The target is a DUF503 domain-containing protein from an unclassified member of the Acidobacteriota, and the sequence here may be just one domain of it. The binder is a nanobody, numbered sequentially along its chain instead of by an antibody scheme.

Target sequence: MLASGVIPGSQSLKEKRMVLKSVKDRVRNRFNVAVSELDYQDKWQKTLLGFVTLGPSSKHCGQTLDHIERMLDEDGRLLINRIKREELA

Starting nanobody: QVQLQESGGGLVQAGGSLRLSCAASGTTVSDYKYGWYRQAPGKQREWVAGITRSGLTGYADFVKGRFTISRDNAKNTVFLQMNSLKPEDTAVYYCNRREPGLPIDENPWGKGTQVTVSS

A model of the two together, with the target as the first chain:
């Protein structure tokens, strides 16, 4: 799953990295998922996050990604503007 | 029960301005994140701007300071002020309330409001 968005409260790379670390740590602590920032590492307010999950079925993987999307949407520091999913059989 | 009504579109010459409105009913506008999206014929829908529950705003790169998202809690309305309009801004504009747990692409979209910018 690819999630792009902005961190509108961020005024430095340091502030953005703190927000993203918080997000990544929470996701890793709750789900069987690999997560990383894939682009815009040099932008103060822009990000592209990648998430990869593994599970016994496509349904289980989809449910994990749904929960991650909900967590991103509930975070008051983020504006997610695009979600893209891809299944690797 | 939640309804969003877009308005304020129209035909405008390049360099002109429009203010789009998104009137919300069945919900309190300050309790949710809102965004504006646009879709030109034959193109994918793209994010334009967003506003957080605390009122922080974010914009797509192509906006380049020309558009401003805002809200008026007394009117329960979200706005998009569009200045210095270009022909490439021609699209149907949609507002969207972010519903936690619904994918962005699965949110029901209204009819939108047409913006046409002539050269």
């Amino acid at each position: 799953m690819l999630a792009s968005g902005v961190i509108p409260g961020s005024q430095s790379l340091k502030e953005k990295r703190m927000v993203l670390k918080s997000v990544k740590d929470r996701v890793r602590n709750r789900f069987n998922v690999a997560v990383s920032e894939l682009d815009y590492q040099d932008k103060w307010q822009k990000t592209l996050l990648g998430f990869v999950t593994l599970g016994p079925s496509s349904k289980h993987c989809g449910q994990t990604l749904d929960h991650i999307e909900r967590m991103l949407d509930e975070d008051g520091r983020l504006l997610i503007n695009r979600i893209k999913r891809e299944e690797l059989a | 029960q939640v309804q969003l009504q877009e308005s304020g579109g129209g035909l405008v010459q390049a360099g002109g301005s429009l203010r789009l409105s998104c009137a919300a009913s069945g919900t309190t506008v300050s309790d949710y994140k809102y965004g504006w999206y646009r879709q030109a014929p034959g193109k994918q829908r793209e994010w334009v701007a967003g506003i957080t529950r605390s009122g922080l705003t974010g914009y797509a790169d192509f906006v380049k300071g020309r558009f401003t998202i805002s809200r008026d809690n007394a009117k329960n309305t979200v706005f998009l002020q569009m200045n210095s309009l270009k022909p490439e801004d021609t699209a149907v504009y949609y507002c969207n309330r972010r519903e936690p747990g619904l994918p962005i692409d699965e949110n029901p979209w209204g009819k939108g409001t047409q913006v046409t910018v002539s050269s």

The site on the target runs from a helix bearing Asp66, Glu69, Arg70, Leu72, Asp73 and Glu74, through a loop from Asp75 to Leu78, into a strand from Leu79 to Ile83. Val6, Pro8, Gly9, Lys46 and Arg85 complete it.

Every structure and binding effect described here is computed, and none is measured. Each step makes one mutation in the working design, the best nanobody so far, and is judged against it.

## Step 1: position 56 in CDR2

Does Leu56 to Trp make this nanobody a weaker binder of the target?

Prediction: Yes, much weaker. Leu56 rests against the target's Pro8, but with tryptophan there, the complex can no longer be modelled reliably. One inference is that the broad, rigid ring is too bulky for this spot. Leucine stays.

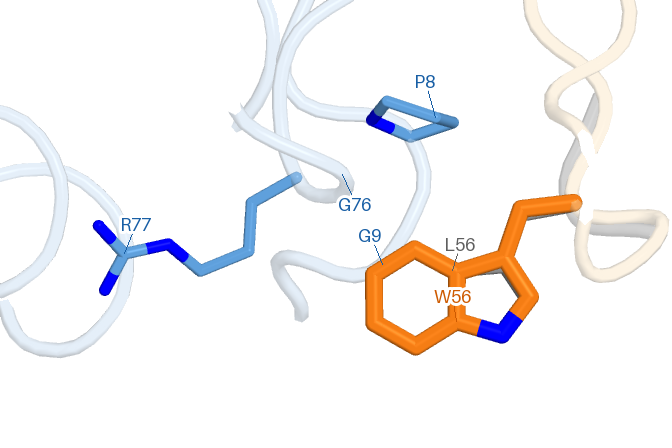
Leu56 to Trp near target Pro8, Gly9, Gly76 and Arg77, with the old side chain gray, the new one orange and the target's residues blue. The close-ups each come from a single predicted structure, whose polar contacts are dashed; the discussion ignores those that don't recur across predictions.

## Step 2: position 58 in CDR2

Could you tell me whether Gly58 to Asp is likely to hurt the interaction?

Prediction: Yes, it likely hurts it badly. Gly58 only grazes the target's Val6, Pro8 and Leu79, and the aspartate variant finds no dependable binding position. All three neighbours are nonpolar, so an added carboxylate may be crowded and stripped of water with nothing to pair with. Glycine is kept.

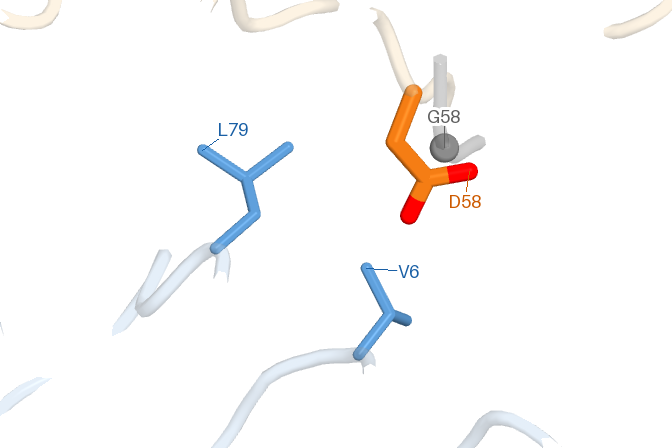
Gly58 to Asp, shown with target Val6 and Leu79.

## Step 3: position 98 in CDR3

If the working design acquires Arg98 to Gln, which direction would binding move?

Prediction: Sharply downward, most likely. Arg98 lies against the target's Asp73 and forms a salt bridge with it. Glutamine can make hydrogen bonds but is shorter and uncharged, and the variant's placement becomes uncertain. This suggests that the charge pair helps anchor the nanobody, and the arginine remains.

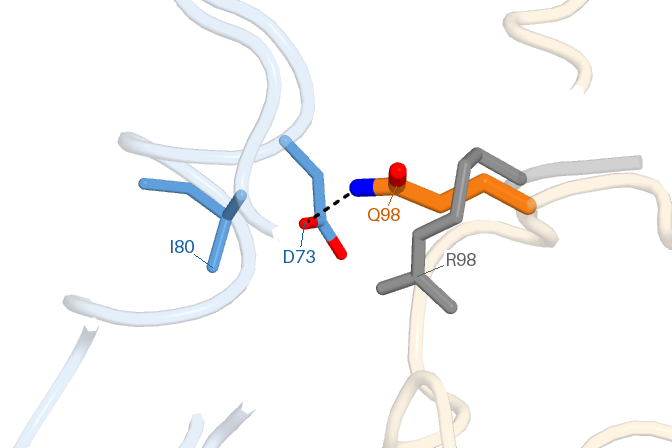
Arg98 to Gln, shown with target Asp73 and Ile80.

## Step 4: position 56 in CDR2

Is Leu56 to Arg likely to strengthen binding?

Prediction: No, it probably weakens it greatly. Leucine's nonpolar contact with target Pro8 again gives way to a complex too uncertain to interpret. A proline ring offers a charged group no partner, and the target's nearby Arg77 might repel it. Taken with tryptophan, this hints that the position dislikes bulk or charge. Leu56 is retained.

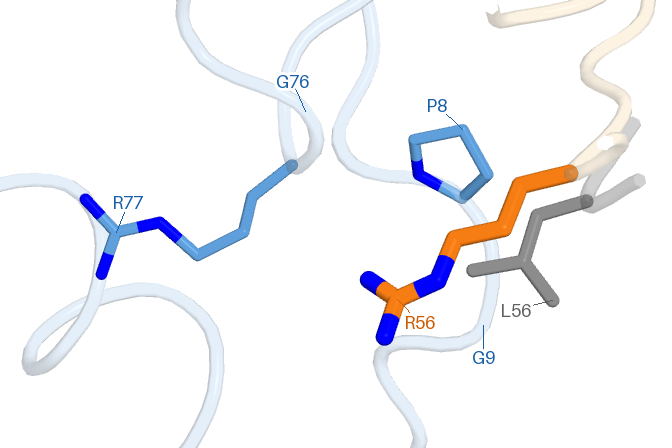
Leu56 to Arg, shown with target Pro8, Gly9, Gly76 and Arg77.

## Step 5: position 52 in CDR2

What is the expected binding outcome of Thr52 to Leu?

Prediction: Probably improved binding. Thr52 leans on the target's Leu79 alone. Leucine keeps that contact and also reaches Pro8, Gly76 and Arg77. A longer, wholly nonpolar side chain seems to fill the space between these two target loops better than short, partly polar threonine. Leu52 joins the working design.

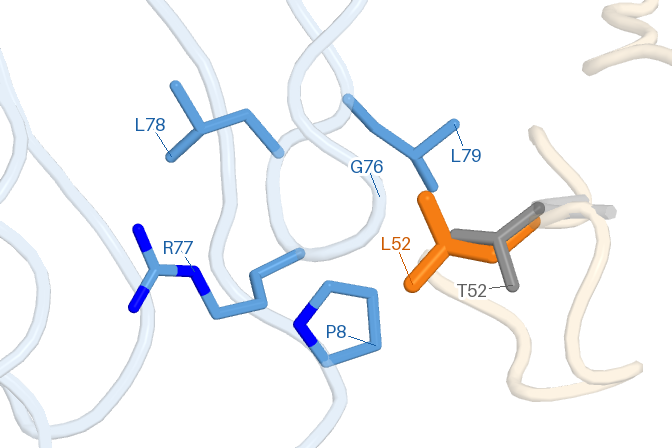
Thr52 to Leu, shown with target Pro8, Gly76, Arg77, Leu78 and Leu79.

## Step 6: position 104 in CDR3

Does Ile104 to Arg make the nanobody a weaker binder?

Prediction: No, a stronger one. Ile104 lies along the target strand from Ile80 to Ile83. Arginine gives up Asn81 and Arg82 but holds on to Ile80 and Ile83, and it reaches the helix to form salt bridges with Glu69 and Asp73. Its hydrocarbon stem plausibly does part of isoleucine's job while its tip pairs with the acids.

Elsewhere, the nanobody's Lys33 gains a hydrogen bond to the backbone of target Leu72, and its Arg98 and Pro100 settle against Asp73. Arg104 is carried forward.

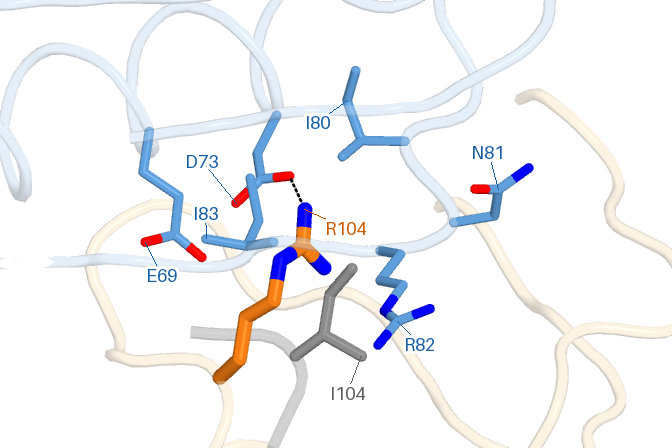
Ile104 to Arg, shown with target Glu69, Asp73, Ile80, Asn81, Arg82 and Ile83.

## Step 7: position 100 in CDR3

Would you say Pro100 to Ala is likely to hurt the interaction?

Prediction: Yes, it likely hurts it. Pro100 sits against the target's Asp73 and Glu74, whereas alanine meets Arg70 and Glu74. The nanobody's Arg104 also loses its packing against target Ile80. Proline restricts the backbone, so replacing it may loosen CDR3 and disturb contacts further along the loop. Proline stays.

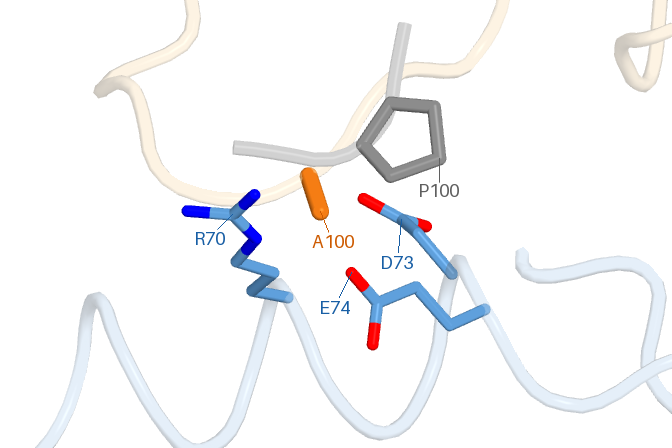
Pro100 to Ala, shown with target Arg70, Asp73 and Glu74.

## Step 8: position 102 in CDR3

Suppose the working design takes on Leu102 to Ile: which way would binding move?

Prediction: Strongly upward, most likely. Leu102 has no lasting contact with the target, and isoleucine merely brushes Glu69, so direct contact hardly explains the size of the gain. However, the backbone of the nanobody's Arg104 gains a hydrogen bond to Glu69. Isoleucine branches closer to the backbone than leucine does, which may favor a loop shape that fits the helix. Ile102 enters the working design.

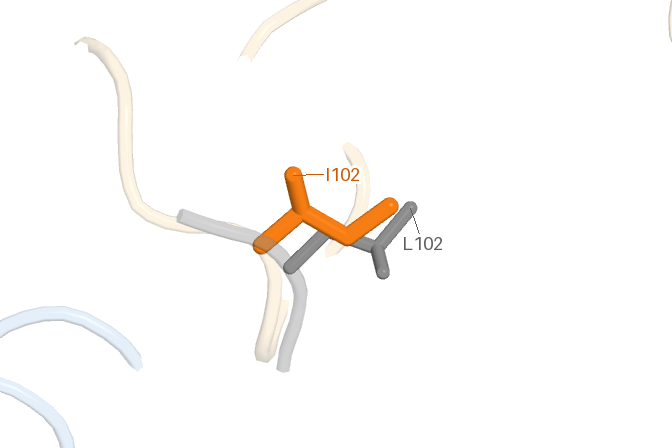
Leu102 to Ile, with no target residue close enough to be drawn.

## Step 9: position 101 in CDR3

Is Gly101 to Trp likely to strengthen binding?

Prediction: No, it probably weakens it a great deal. Gly101 skims the target's Arg70, and tryptophan presses against it more fully. Yet the nanobody's Arg104 loses both its backbone hydrogen bond to target Glu69 and its hydrogen bond to the backbone of Ile80. The loop may need glycine's flexibility or small size to position Arg104, so a new local contact can cost more than it brings. Glycine is kept.

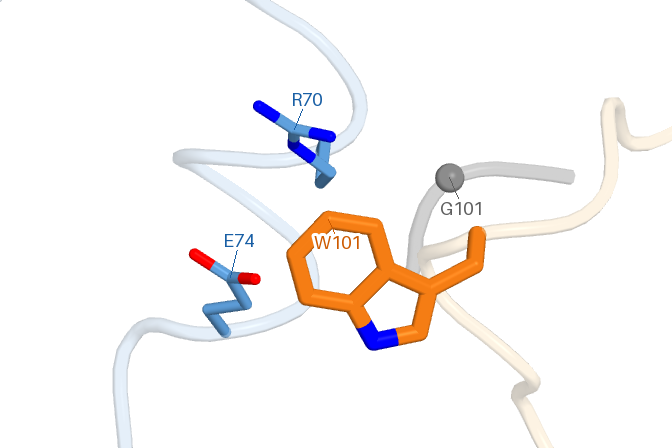
Gly101 to Trp, shown with target Arg70 and Glu74.

## Step 10: position 50 in CDR2

What binding outcome should we expect from Gly50 to Thr?

Prediction: Probably much diminished binding. Gly50 makes only faint contact with the target's Leu79, and with threonine no trustworthy arrangement of the complex emerges. Faint contact need not mean spare room: the absence of a side chain may be what lets Leu79 approach. The mutation is dropped.

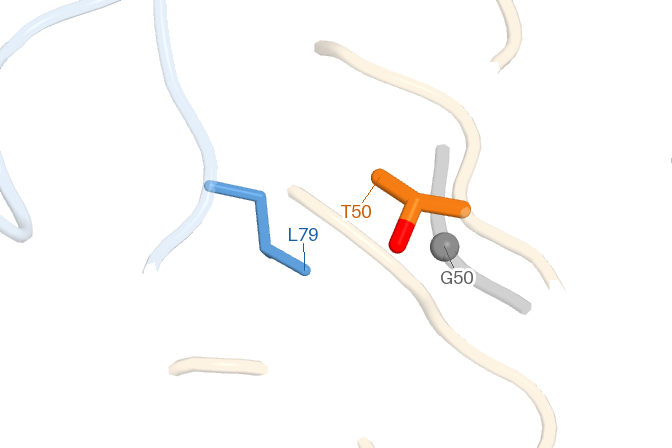
Gly50 to Thr, shown with target Leu79.

## Step 11: position 33 in CDR1

Does Lys33 to Arg weaken the nanobody's hold on the target?

Prediction: Yes, greatly. Lys33 hydrogen-bonds to the target backbone at Leu72, Asp73, Asp75 and Leu78, where the helix turns into the loop. Arginine keeps the bonds to Asp73, Asp75 and Leu78 and leans on Asp73, but loses Leu72.

The nanobody's Leu52 also slips off target Gly76 and Leu78, and its Arg53 loses a hydrogen bond to the Glu74 backbone. A new salt bridge from binder Arg98 to target Glu69 does not compensate. Lysine's compact tip apparently fits this cluster of carbonyls better than arginine's broad one, and Lys33 remains.

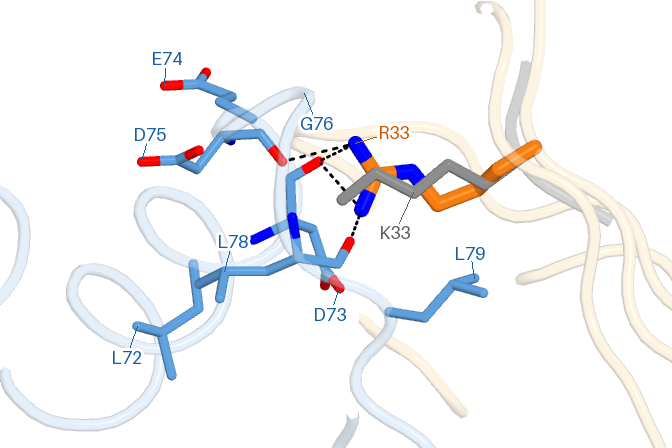
Lys33 to Arg, shown with target Leu72, Asp73, Glu74, Asp75, Gly76, Leu78 and Leu79.

## Step 12: position 103 in CDR3

Could you let me know whether Pro103 to Ala is likely to hurt the interaction?

Prediction: Yes, it likely does severe harm. Pro103 lightly touches the target's Asp66, Glu69 and Arg85, while alanine keeps no consistent contact. In the nanobody, Lys33 also loses its bond to the target's Leu72 backbone, and the Arg104 backbone lets go of Glu69. These indirect losses suggest that the proline mainly holds CDR3 in shape. It stays in place.

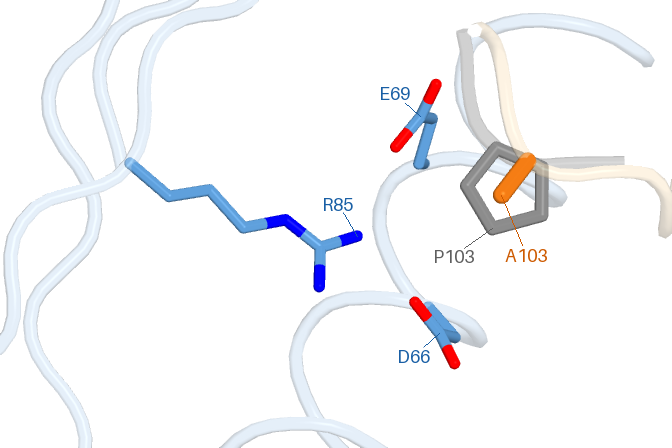
Pro103 to Ala, shown with target Asp66, Glu69 and Arg85.

## Step 13: position 52 in CDR2

Were the working design to acquire Leu52 to Tyr, where would binding go?

Prediction: Far downward, most likely. Leu52 nestles among the target's Pro8, Gly76, Arg77, Leu78 and Leu79. With tyrosine the nanobody docks differently, placing the ring against Asp66, Glu69 and Arg70 with a hydrogen bond to Asp73. The original niche presumably has room for more than threonine but cannot take this large aromatic group. Leu52 is retained.

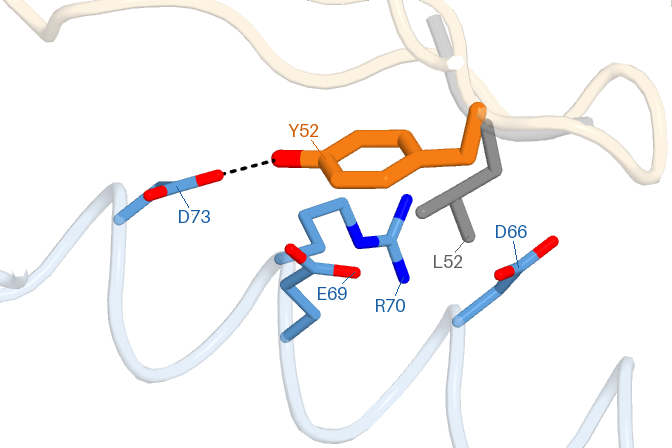
Leu52 to Tyr, with the old binder laid onto the new pose and target Asp66, Glu69, Arg70 and Asp73 drawn.

## Step 14: position 56 in CDR2

Is Leu56 to Met likely to strengthen binding?

Prediction: No, it is probably neutral. Methionine preserves leucine's contact with target Pro8 and extends to Gly9, with no clear benefit. Unlike tryptophan and arginine, tried in the starting design, it is both uncharged and close to leucine in size, which may be why it is tolerated. The working design keeps leucine.

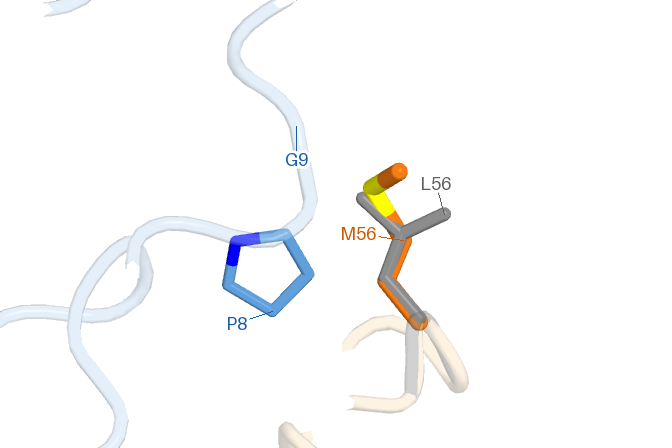
Leu56 to Met, shown with target Pro8 and Gly9.

## Step 15: position 51 in CDR2

What is the expected effect on binding of Ile51 to Leu?

Prediction: Probably about the same binding. Both residues make only glancing contact with the target's Leu79. The swap preserves size and nonpolar character, and the target seems to sense little of the altered branching. Ile51 stays.

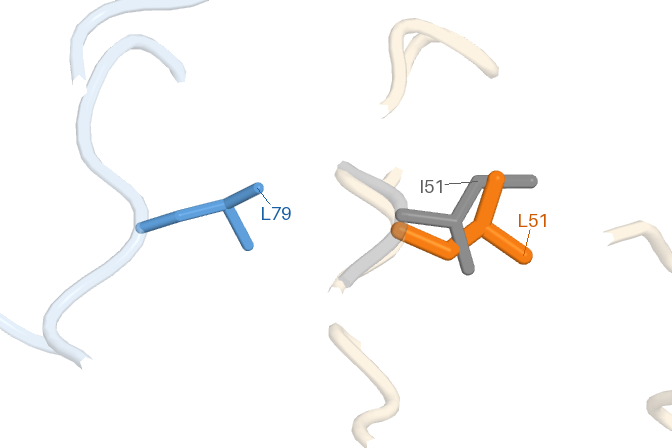
Ile51 to Leu, shown with target Leu79.

## Step 16: position 57 in CDR2

Does Thr57 to Ile make the nanobody a weaker binder?

Prediction: No, binding is essentially unchanged. Threonine and isoleucine alike just skirt the target's Pro8 and Leu79. Extra nonpolar surface probably earns nothing when so little of it meets the target. Thr57 is kept.

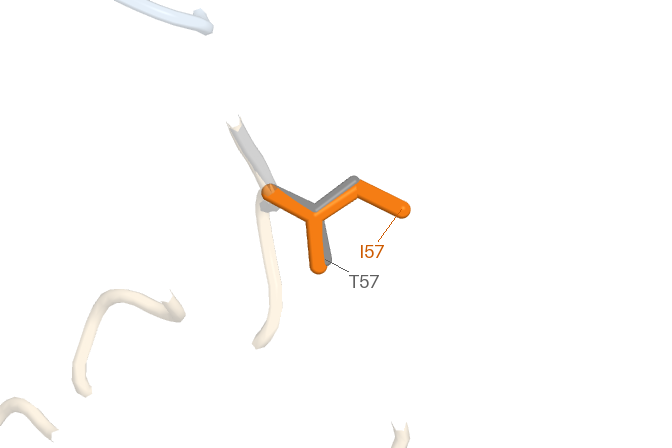
Thr57 to Ile, with no target residue near enough to be drawn.

## The final design

The best design carries Thr52 to Leu, Ile104 to Arg and Leu102 to Ile. It is predicted to bind far better than the starting nanobody, and its interface is modelled with confidence.

Final nanobody: QVQLQESGGGLVQAGGSLRLSCAASGTTVSDYKYGWYRQAPGKQREWVAGILRSGLTGYADFVKGRFTISRDNAKNTVFLQMNSLKPEDTAVYYCNRREPGIPRDENPWGKGTQVTVSS

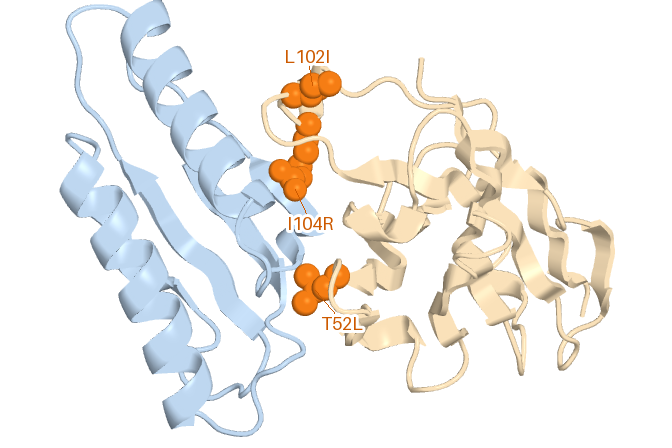
The whole final complex, with the target pale blue, the binder pale orange and the side chains that differ from the start as orange spheres.

## What this target wants

Along the target's acidic helix, the predictions favor well-placed positive charge: binder Arg98 pairs with Asp73, and Arg104 bridges Glu69 and Asp73 while lying against Ile80 and Ile83. The backbone at the helix's end is better served by lysine than arginine at binder position 33.

Around target Pro8 and Leu79, they favor medium-sized nonpolar side chains, with leucine at binder position 52 and leucine or methionine at 56. Binder positions 50 and 58 fare better as glycine, while 51 and 57 tolerate the swaps tried. In CDR3, the preferred run is Pro100, Gly101, Ile102 and Pro103, probably because it positions Arg104.

Other modelled contacts are untested by mutation. The nanobody's Arg53 bonds to the target's Glu74 backbone, and in its framework Trp47 rests on target Val6 and Asn81, Asp61 pairs with Lys46, and Gln44 bonds to Arg82.

The predictions argue against large aromatics at binder positions 52, 56 and 101, charged side chains beside target Pro8, removing the charge at 98, and trading either CDR3 proline at 100 or 103 for alanine.